Antibody recognition of a DUF3489 domain-containing protein

The target is a DUF3489 domain-containing protein from Rhodobacterales, possibly a single domain of it. Its binding site is mostly helical, and the binder is an antibody Fv.

Target sequence: MIIDPKSKTKVQASKPTGQKLTRQQQLAKLLCRKSGASVAQIQKAFGWQPHTARAAISMLRKGGMAIERTDTGKGPVYGAASEG

Starting design: VH: QVQLVQSGAEVKKPGSSVKVSCKASGGSINDYAIGWVRQAPGQGLEWVGSVIAKAEITNYARKFQGRVTITADKSSNIAYMELTSLRFEDTAVYYCARLAGFDSEYDPDDYYFVFDVWGQGTTVTVSS VL: QSALTQPPSASGSPGQSVTISCTGTYNDVRRLNYVSWYQQHAGKVPKLMIFEVSKRPSGVPDRFSGSKSGNTASLTVSGLQAEDEADYYCSSRGSSPEPIVFGGGTKLTVL

Here is the predicted structure of the unmutated complex.
Amino acid sequence: MIIDPKSKTKVQASKPTGQKLTRQQQLAKLLCRKSGASVAQIQKAFGWQPHTARAAISMLRKGGMAIERTDTGKGPVYGAASEG
Amino acid sequence: QVQLVQSGAEVKKPGSSVKVSCKASGGSINDYAIGWVRQAPGQGLEWVGSVIAKAEITNYARKFQGRVTITADKSSNIAYMELTSLRFEDTAVYYCARLAGFDSEYDPDDYYFVFDVWGQGTTVTVSS
Amino acid sequence: QSALTQPPSASGSPGQSVTISCTGTYNDVRRLNYVSWYQQHAGKVPKLMIFEVSKRPSGVPDRFSGSKSGNTASLTVSGLQAEDEADYYCSSRGSSPEPIVFGGGTKLTVL
């Protein structure tokens, strides 16, 4: 592990420059949380309709992001999968 | 009903760029995704890439990764496809099309897309 | 290796049935559950005819039907009419990052 005085080298999804994250980056970050996100949570976070949230998940997954669905008592939750 | 009207034909030199516009009417592009499909003379259909206008999320075919940028201007209701470093083989008709998305009845984890409304096409000719 | 393989041509006489095949080269036959079919007349834009294997959009005649068996999807045009002469393309999801792929197309000639 190489240590720079101010940083640790790990997988980083965001930039520490004050530049705003894109919607795609924001969604990826939301899905990378431990709890993941339901479609309803994605809709609320971004002001999207359900079909927009579903389309967004699909395009991230097909673009290469590993996303798993976990069924819960309150409906499906989507989260970033561990690399297998 | 939703209609897609594209910008006019372009003649370009190798190494240059082209930006094709796709204006929607009869509905907001914030309500759906826009895909781009091209067809070289005498050839089949080839997917280039897509954008979800509201979310600003894009996918590009591997062949075009690094040379294509697909955007949407939600306020003007126009989607764009820009292709750079043009080559002779980029000569084609470029279509924009609305992507309709569906939950699969076969796999509830899957959400798939089809092209249900097509623009009239934009001919891009790359010649020296 | 092509993702979706179609015969380059097909033909039939008016009133007959013609079937156009679309064969996947991937081992995952579930991708054919998302097959759609597009009709393109010469000089015209494509038109969606069938989606999710066998569903017809509003306005598409029921003489256009779709099916799949194993790793092959099929478009059948029954009661063939002169206006059915066109190119036909299958499409489905592809491998990441290719969410959408097209077959090479089939030119249908009405004799």

Numbering runs sequentially along each chain rather than following an antibody scheme. Binder residues are marked VH or VL, and unmarked residues belong to the target. All structures and binding effects described here are computed predictions, with no measurement behind them.

The site offers a nonpolar patch of Ala55, Ala56, Met59 and Leu60, together with Trp48 in a loop and the basic residues Arg54, Arg61, Lys62 and Arg69. At the start, CDR-H2 covers the patch and Trp48, CDR-H3 brings aromatic rings to the helix and aspartates to the positive charges, and CDR-L3 meets Lys62. Each step is made from, and compared with, the best design so far, called the reference.

1. VH p.Ala33Pro alters a CDR-H1 residue with no lasting target contact, and VH p.Lys54Ile replaces a CDR-H2 lysine lying against Trp48 and Thr52. Predicted affinity rises sharply, and both changes enter the reference. The isoleucine stays on Trp48, while the proline grazes Ala55 and Met59. A nonpolar partner may suit the indole ring, and proline may steady its loop, but their contributions cannot be separated.

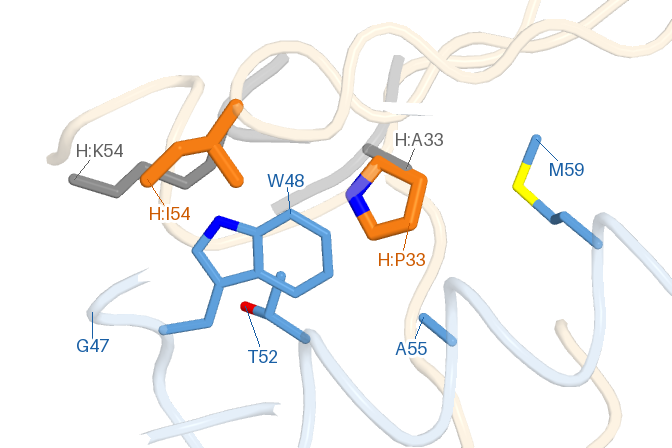
VH p.Lys54Ile and VH p.Ala33Pro, with old side chains in gray, new ones in orange, and target residues including Trp48, Thr52, Ala55 and Met59 in blue. These views use one predicted model apiece and draw its polar contacts as dashes; only those that persist from model to model count as bonds in the text.

2. VH p.Ile54Phe, at the Trp48 contact, is paired with VL p.Pro99Glu, where CDR-L3 rests on Lys62. The variant is a much poorer predicted binder and is dropped. It cannot be placed reliably on the target, so there is no sign that the glutamate finds the lysine's opposite charge, and neither change can be singled out.

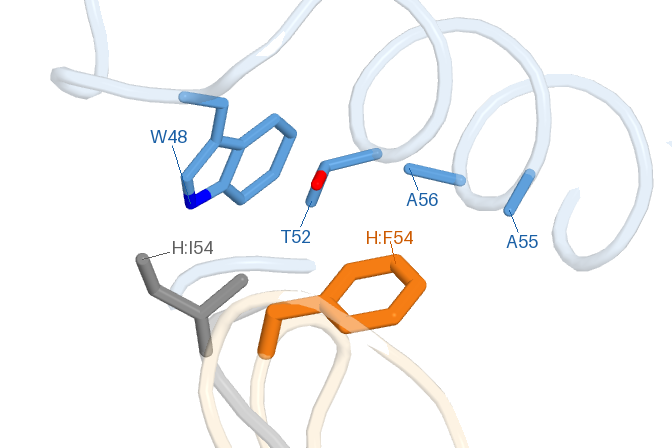
VH p.Ile54Phe with target Trp48, Thr52, Ala55 and Ala56.

3. VH p.Tyr112Gly removes a CDR-H3 ring that has no persistent contact with the target. The modelled interaction gets far weaker, and the tyrosine stays. Glycine makes no steady contact either, but VH Pro108 and VH Asp109 lose their backbone hydrogen bonds with Arg69 and Arg61, respectively. New contacts, including a salt bridge from VH Asp107 to Arg61, do not compensate. The tyrosine probably supports a loop shape that flexible glycine cannot hold.

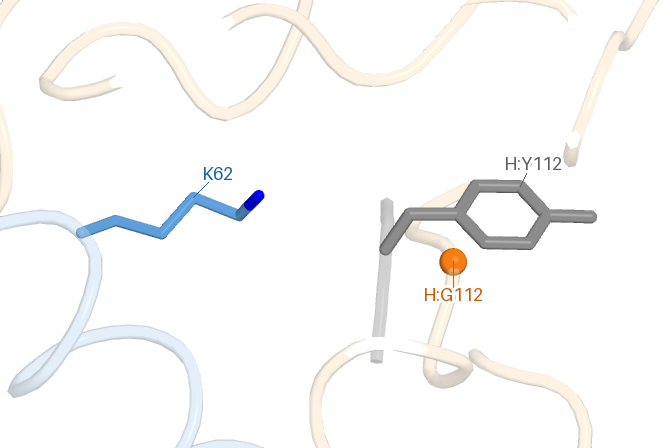
VH p.Tyr112Gly with target Lys62.

4. VH p.Ile57Asp replaces a CDR-H2 side chain nestled among Gln24, Ala56, Met59 and Leu60, while VL p.Ser96Asn alters a CDR-L3 residue that skims Lys62. The pair is expected to hurt greatly and is discarded. No dependable bound structure emerges. The cost of burying a carboxylate in the nonpolar patch is a plausible cause, although that change is not tested alone.

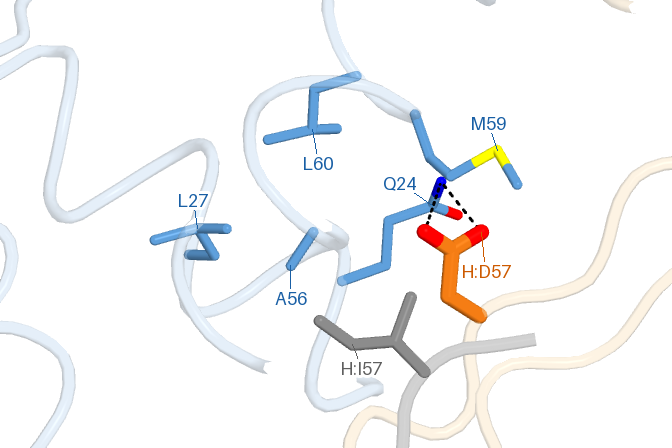
VH p.Ile57Asp with target Gln24, Leu27, Ala56, Met59 and Leu60.

5. VH p.Ala55Ser adds a hydroxyl where CDR-H2 touches Trp48, and VH p.Phe113Ile removes a CDR-H3 ring lying across Ala55, Ser58 and Met59. Predicted affinity falls steeply, leaving the reference in place. The variant's binding geometry is uncertain. Added polarity beside the indole, loss of the broad ring, or both could be responsible.

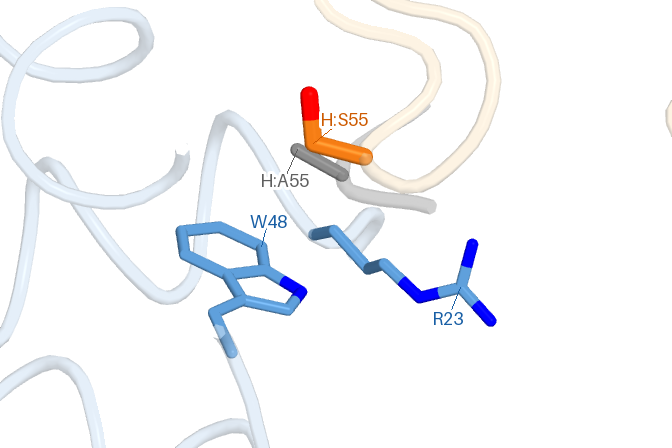
VH p.Ala55Ser with target Arg23 and Trp48.

6. VH p.Ile54Val shortens the side chain on Trp48, and VL p.Ser96Leu replaces the serine at the fringe of Lys62. Predicted affinity is essentially unchanged, and neither is kept. Valine still reaches Trp48, whereas leucine finds no stable partner. The smaller aliphatic group appears sufficient for the tryptophan.

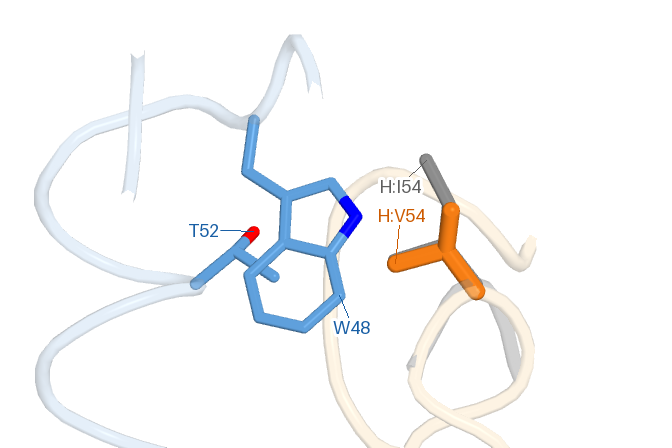
VH p.Ile54Val with target Trp48 and Thr52.

7. VH p.Phe113Tyr adds a hydroxyl to the ring on Ala55, Ser58 and Met59. This yields a far poorer predicted binder, so phenylalanine remains. The tyrosine retains Ala55 and Met59, but both it and VH Tyr111 lose Ser58, and the backbone hydrogen bond between VH Pro108 and Arg69 disappears. In this reference, accommodating the hydroxyl seems to disturb the seating of CDR-H3.

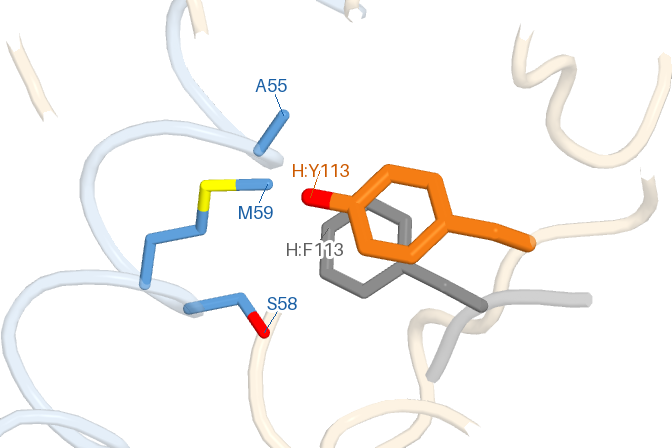
VH p.Phe113Tyr with target Ala55, Ser58 and Met59.

8. VH p.Pro33Lys puts a long, charged side chain where proline lightly brushes Ala55 and Met59. The modelled interaction gets much weaker, and the change is rejected. There is no trustworthy structure from which to read new contacts, but lysine may be too large or too polar for the edge of this patch.

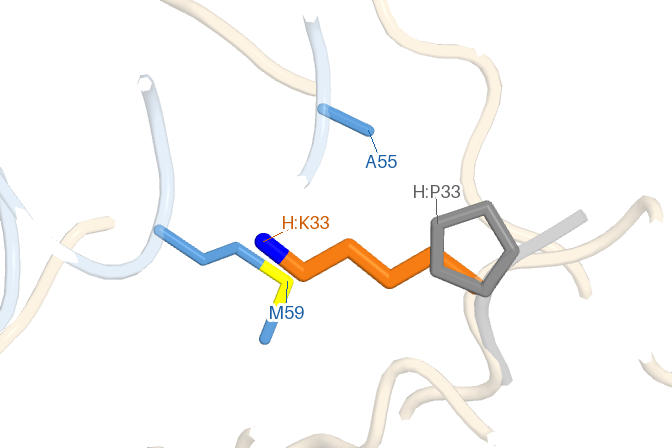
VH p.Pro33Lys, superimposed on the earlier design's pose, with target Ala55 and Met59.

9. VH p.Tyr32Asp replaces a CDR-H1 ring with no regular target contact, and VL p.Arg93Ile removes a CDR-L3 arginine in marginal contact with Lys62. Together they are expected to help, and the variant becomes the reference. The aspartate just reaches His51, and the isoleucine only grazes Lys62. Both changes lower the binder's net charge, which may suit this basic site, and one removes a likely repulsion from Lys62. Neither can be credited alone.

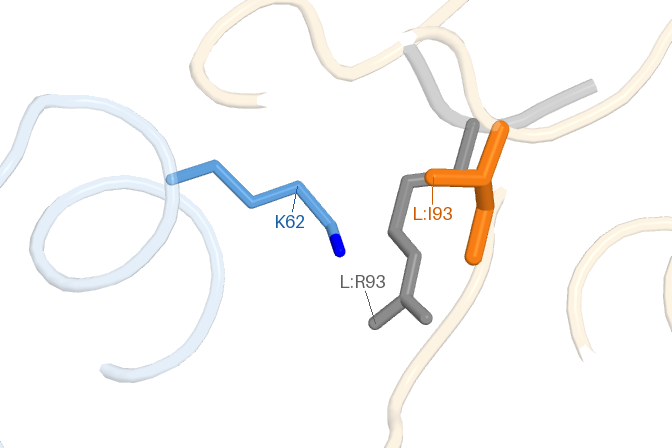
VL p.Arg93Ile with target Lys62.

10. VH p.Ile54Phe is now made by itself at the Trp48 contact. Predicted affinity falls, and isoleucine is retained. The ring still lies against Trp48, but VH Asp31 loses its backbone hydrogen bond with His51. The extra bulk may displace the neighbouring CDR-H1.

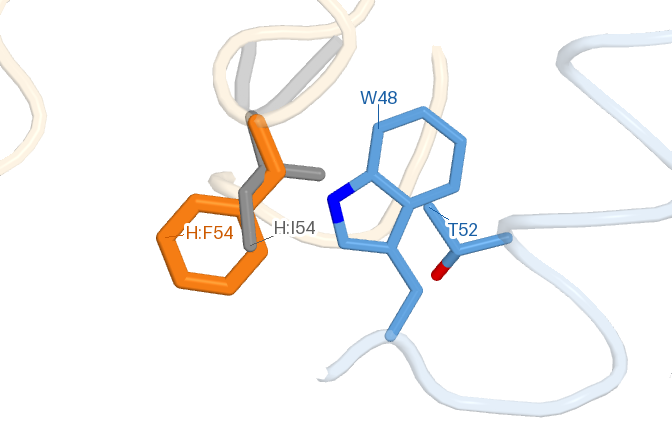
VH p.Ile54Phe with target Trp48 and Thr52.

11. VH p.Ser50Ile and VH p.Thr58Ile enlarge two CDR-H2 residues that only skirt Met59. The combination is expected to hurt severely and is set aside. The first isoleucine still just grazes Met59, the second has no steady contact, and the binder shifts. Some contacts form elsewhere, but VH Ile52 leaves Ala56, and the hydrogen bonds of VH Asp31 with His51 and VH Asn59 with Met59 break. Crowding within CDR-H2 is a possible cause.

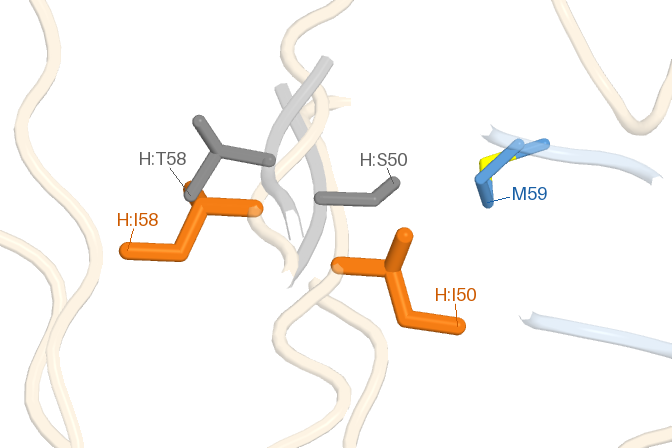
VH p.Ser50Ile and VH p.Thr58Ile with target Met59.

12. VL p.Pro99Leu replaces the proline resting on Lys62. The modelled interaction gets stronger, and leucine joins the reference. It touches Met59 as well as Lys62, while VL Glu98 gains a backbone hydrogen bond with Lys62 and VH Asp109 a salt bridge to Arg61. Leucine probably extends coverage of the nonpolar patch, and release of the proline's constraint may let CDR-L3 settle.

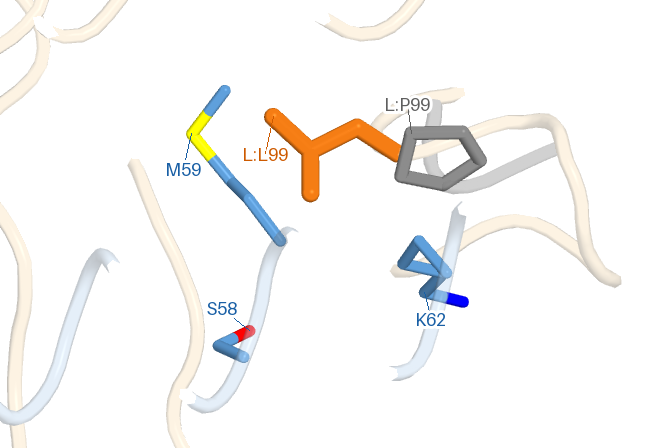
VL p.Pro99Leu with target Ser58, Met59 and Lys62.

13. VH p.Ile54Leu moves the branch point of the side chain on Trp48. The result is a comparable predicted binder, and the reference stands. Leucine contacts Trp48 and Thr52. VH Asp31 switches its backbone hydrogen bond from His51 to Thr52, and VH Pro33 gains packing on the helix as VH Ile52 loses some. These exchanges appear to cancel.

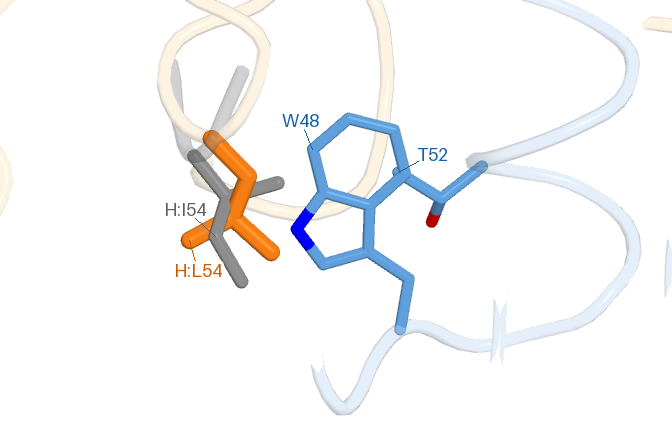
VH p.Ile54Leu with target Trp48 and Thr52.

14. VH p.Asp32Glu lengthens a side chain that now hydrogen-bonds to His51, and VH p.Tyr111Leu replaces the CDR-H3 ring on Arg54, Ala55 and Ser58. Predicted affinity falls, and neither is adopted. Glutamate scarcely touches His51, while leucine keeps the ring's partners and adds a backbone hydrogen bond with Ser58. Elsewhere, contacts around Arg61 rearrange, VH Phe113 leaves Ser58, and VL Glu98 loses its bond with Lys62. The lost hydrogen bonds may outweigh the gains, though either change could be responsible.

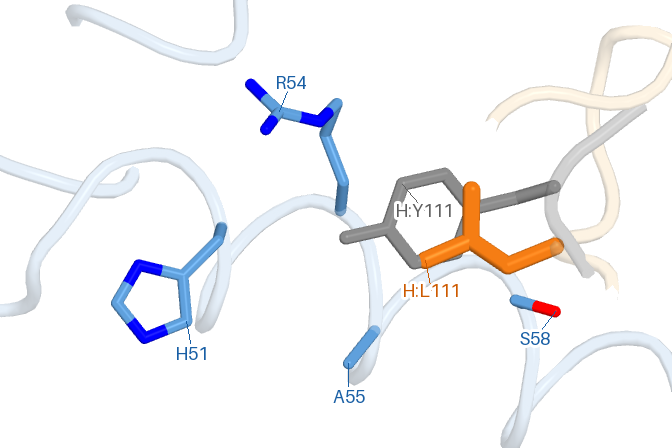
VH p.Tyr111Leu with target His51, Arg54, Ala55 and Ser58.

15. VH p.Asn59Phe replaces a CDR-H2 residue that lies against Met59 and hydrogen-bonds to its backbone. VL p.Gly94Trp alters a CDR-L3 glycine whose backbone bonds to Lys62. The variant is a much poorer predicted binder and is not kept. The binder moves, with phenylalanine touching Ile3 and Met59 and tryptophan merely brushing Lys62. Both hydrogen bonds vanish, as does that of VL Glu98, suggesting that added bulk is a poor substitute for these polar contacts.

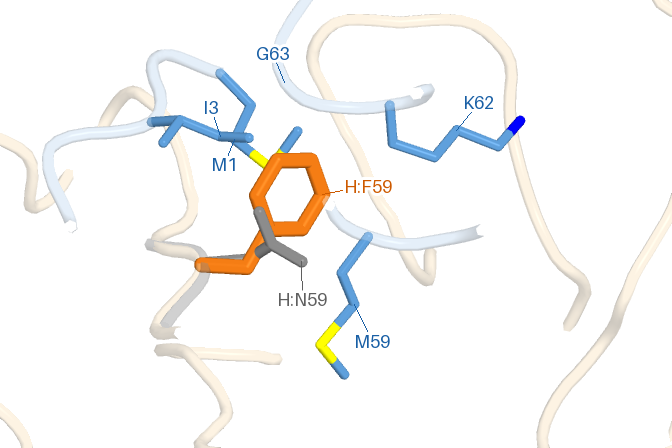
VH p.Asn59Phe, with the old binder superimposed on the new pose, and target Met1, Ile3, Met59, Lys62 and Gly63.

16. VH p.Tyr111His shrinks the ring on Arg54, Ala55 and Ser58, and VL p.Ser96Lys replaces a serine at the margin of Arg61 and Lys62. The modelled interaction is about as strong as before, so the reference holds. Histidine keeps Arg54 and Ser58, and the lysine lies against Lys62 despite their like charges. Both changes may be tolerated, or one may offset the other.

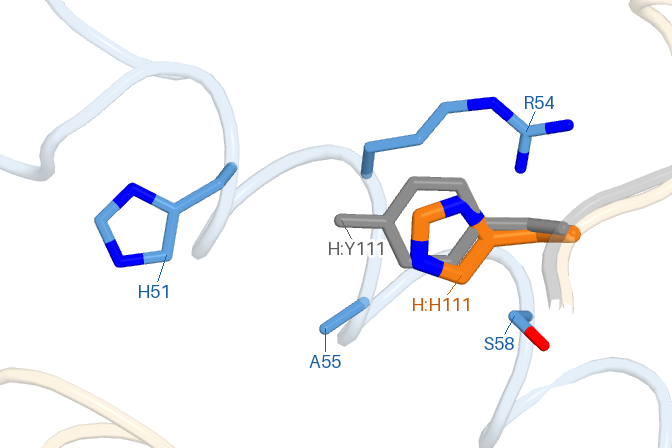
VH p.Tyr111His with target His51, Arg54, Ala55 and Ser58.

17. VH p.Phe113Tyr, at a ring now touching Ala55 and Ser58, is combined with VL p.Ile93Leu, at a residue now without steady contact. Predicted affinity stays about level, and neither is carried forward. Tyrosine rests on Ala55 and hydrogen-bonds to its backbone and to Ser58. The new leucine grazes Lys62, and VL Leu99 loses Met59. Unlike in step 7, the tyrosine finds polar partners, which may repay the cost of its hydroxyl. Either the newer reference or the accompanying change could allow this.

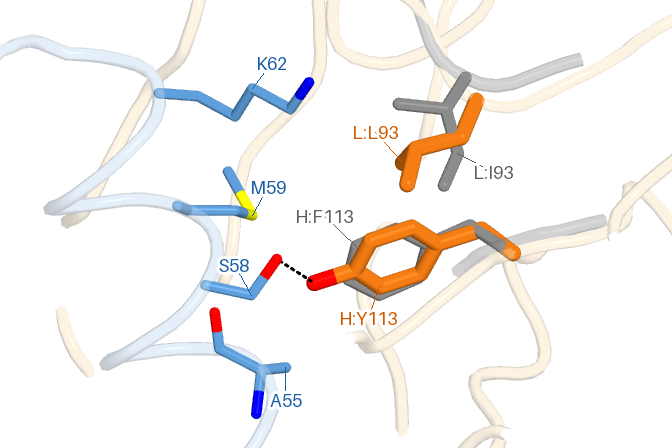
VH p.Phe113Tyr and VL p.Ile93Leu with target Ala55, Ser58, Met59 and Lys62.

The best design overall is the reference established in step 12. It carries VH p.Tyr32Asp, VH p.Ala33Pro, VH p.Lys54Ile, VL p.Arg93Ile and VL p.Pro99Leu. It is a far better predicted binder than the starting design, and its interface is modelled with confidence.

Final design: VH: QVQLVQSGAEVKKPGSSVKVSCKASGGSINDDPIGWVRQAPGQGLEWVGSVIAIAEITNYARKFQGRVTITADKSSNIAYMELTSLRFEDTAVYYCARLAGFDSEYDPDDYYFVFDVWGQGTTVTVSS VL: QSALTQPPSASGSPGQSVTISCTGTYNDVRRLNYVSWYQQHAGKVPKLMIFEVSKRPSGVPDRFSGSKSGNTASLTVSGLQAEDEADYYCSSIGSSPELIVFGGGTKLTVL

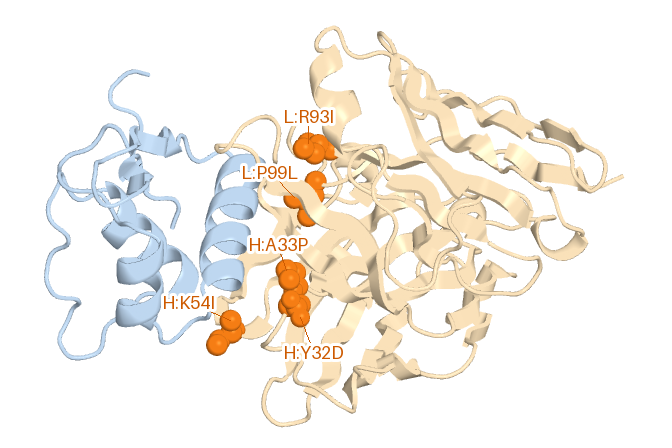
The whole final complex, with the target in pale blue, the binder in pale orange, and side chains that differ from the start as orange spheres.

Against this target, the predictions favor aliphatic side chains over the nonpolar surface. VH Ile52 and VH Ile57 cover the helical patch, VL Leu99 spans Met59 and Lys62, and VH Ile54 and VH Ala55 meet Trp48. At VH position 54, leucine serves about as well as isoleucine, as does valine in a paired change, whereas phenylalanine does less well. The rings of VH Tyr111 and VH Phe113 lie over Ala55 and Ser58. Phenylalanine is the safer choice at the latter position, since the effect of tyrosine depends on context.

Around this core, the predictions favor acidic groups and well-placed hydrogen bonds. VH Asp103 pairs with Arg54, VH Asp109 with Arg61, and VH Asp32 with His51, while VH Asn59 bonds to the backbone of Met59. Backbone hydrogen bonds link VH Asp31 to His51, VH Pro108 to Arg69, and VL Gly94 and VL Glu98 to Lys62. VH Pro33 and an uncharged residue at VL position 93 are also favored, though each arrives as half of a pair.

The predictions argue against lysine at VH position 33 and against glycine in place of VH Tyr112, which matters even without a steady target contact. On the less direct evidence of paired changes, they also discourage aspartate at VH position 57 and bulkier side chains at VH positions 50, 58 and 59 or VL position 94.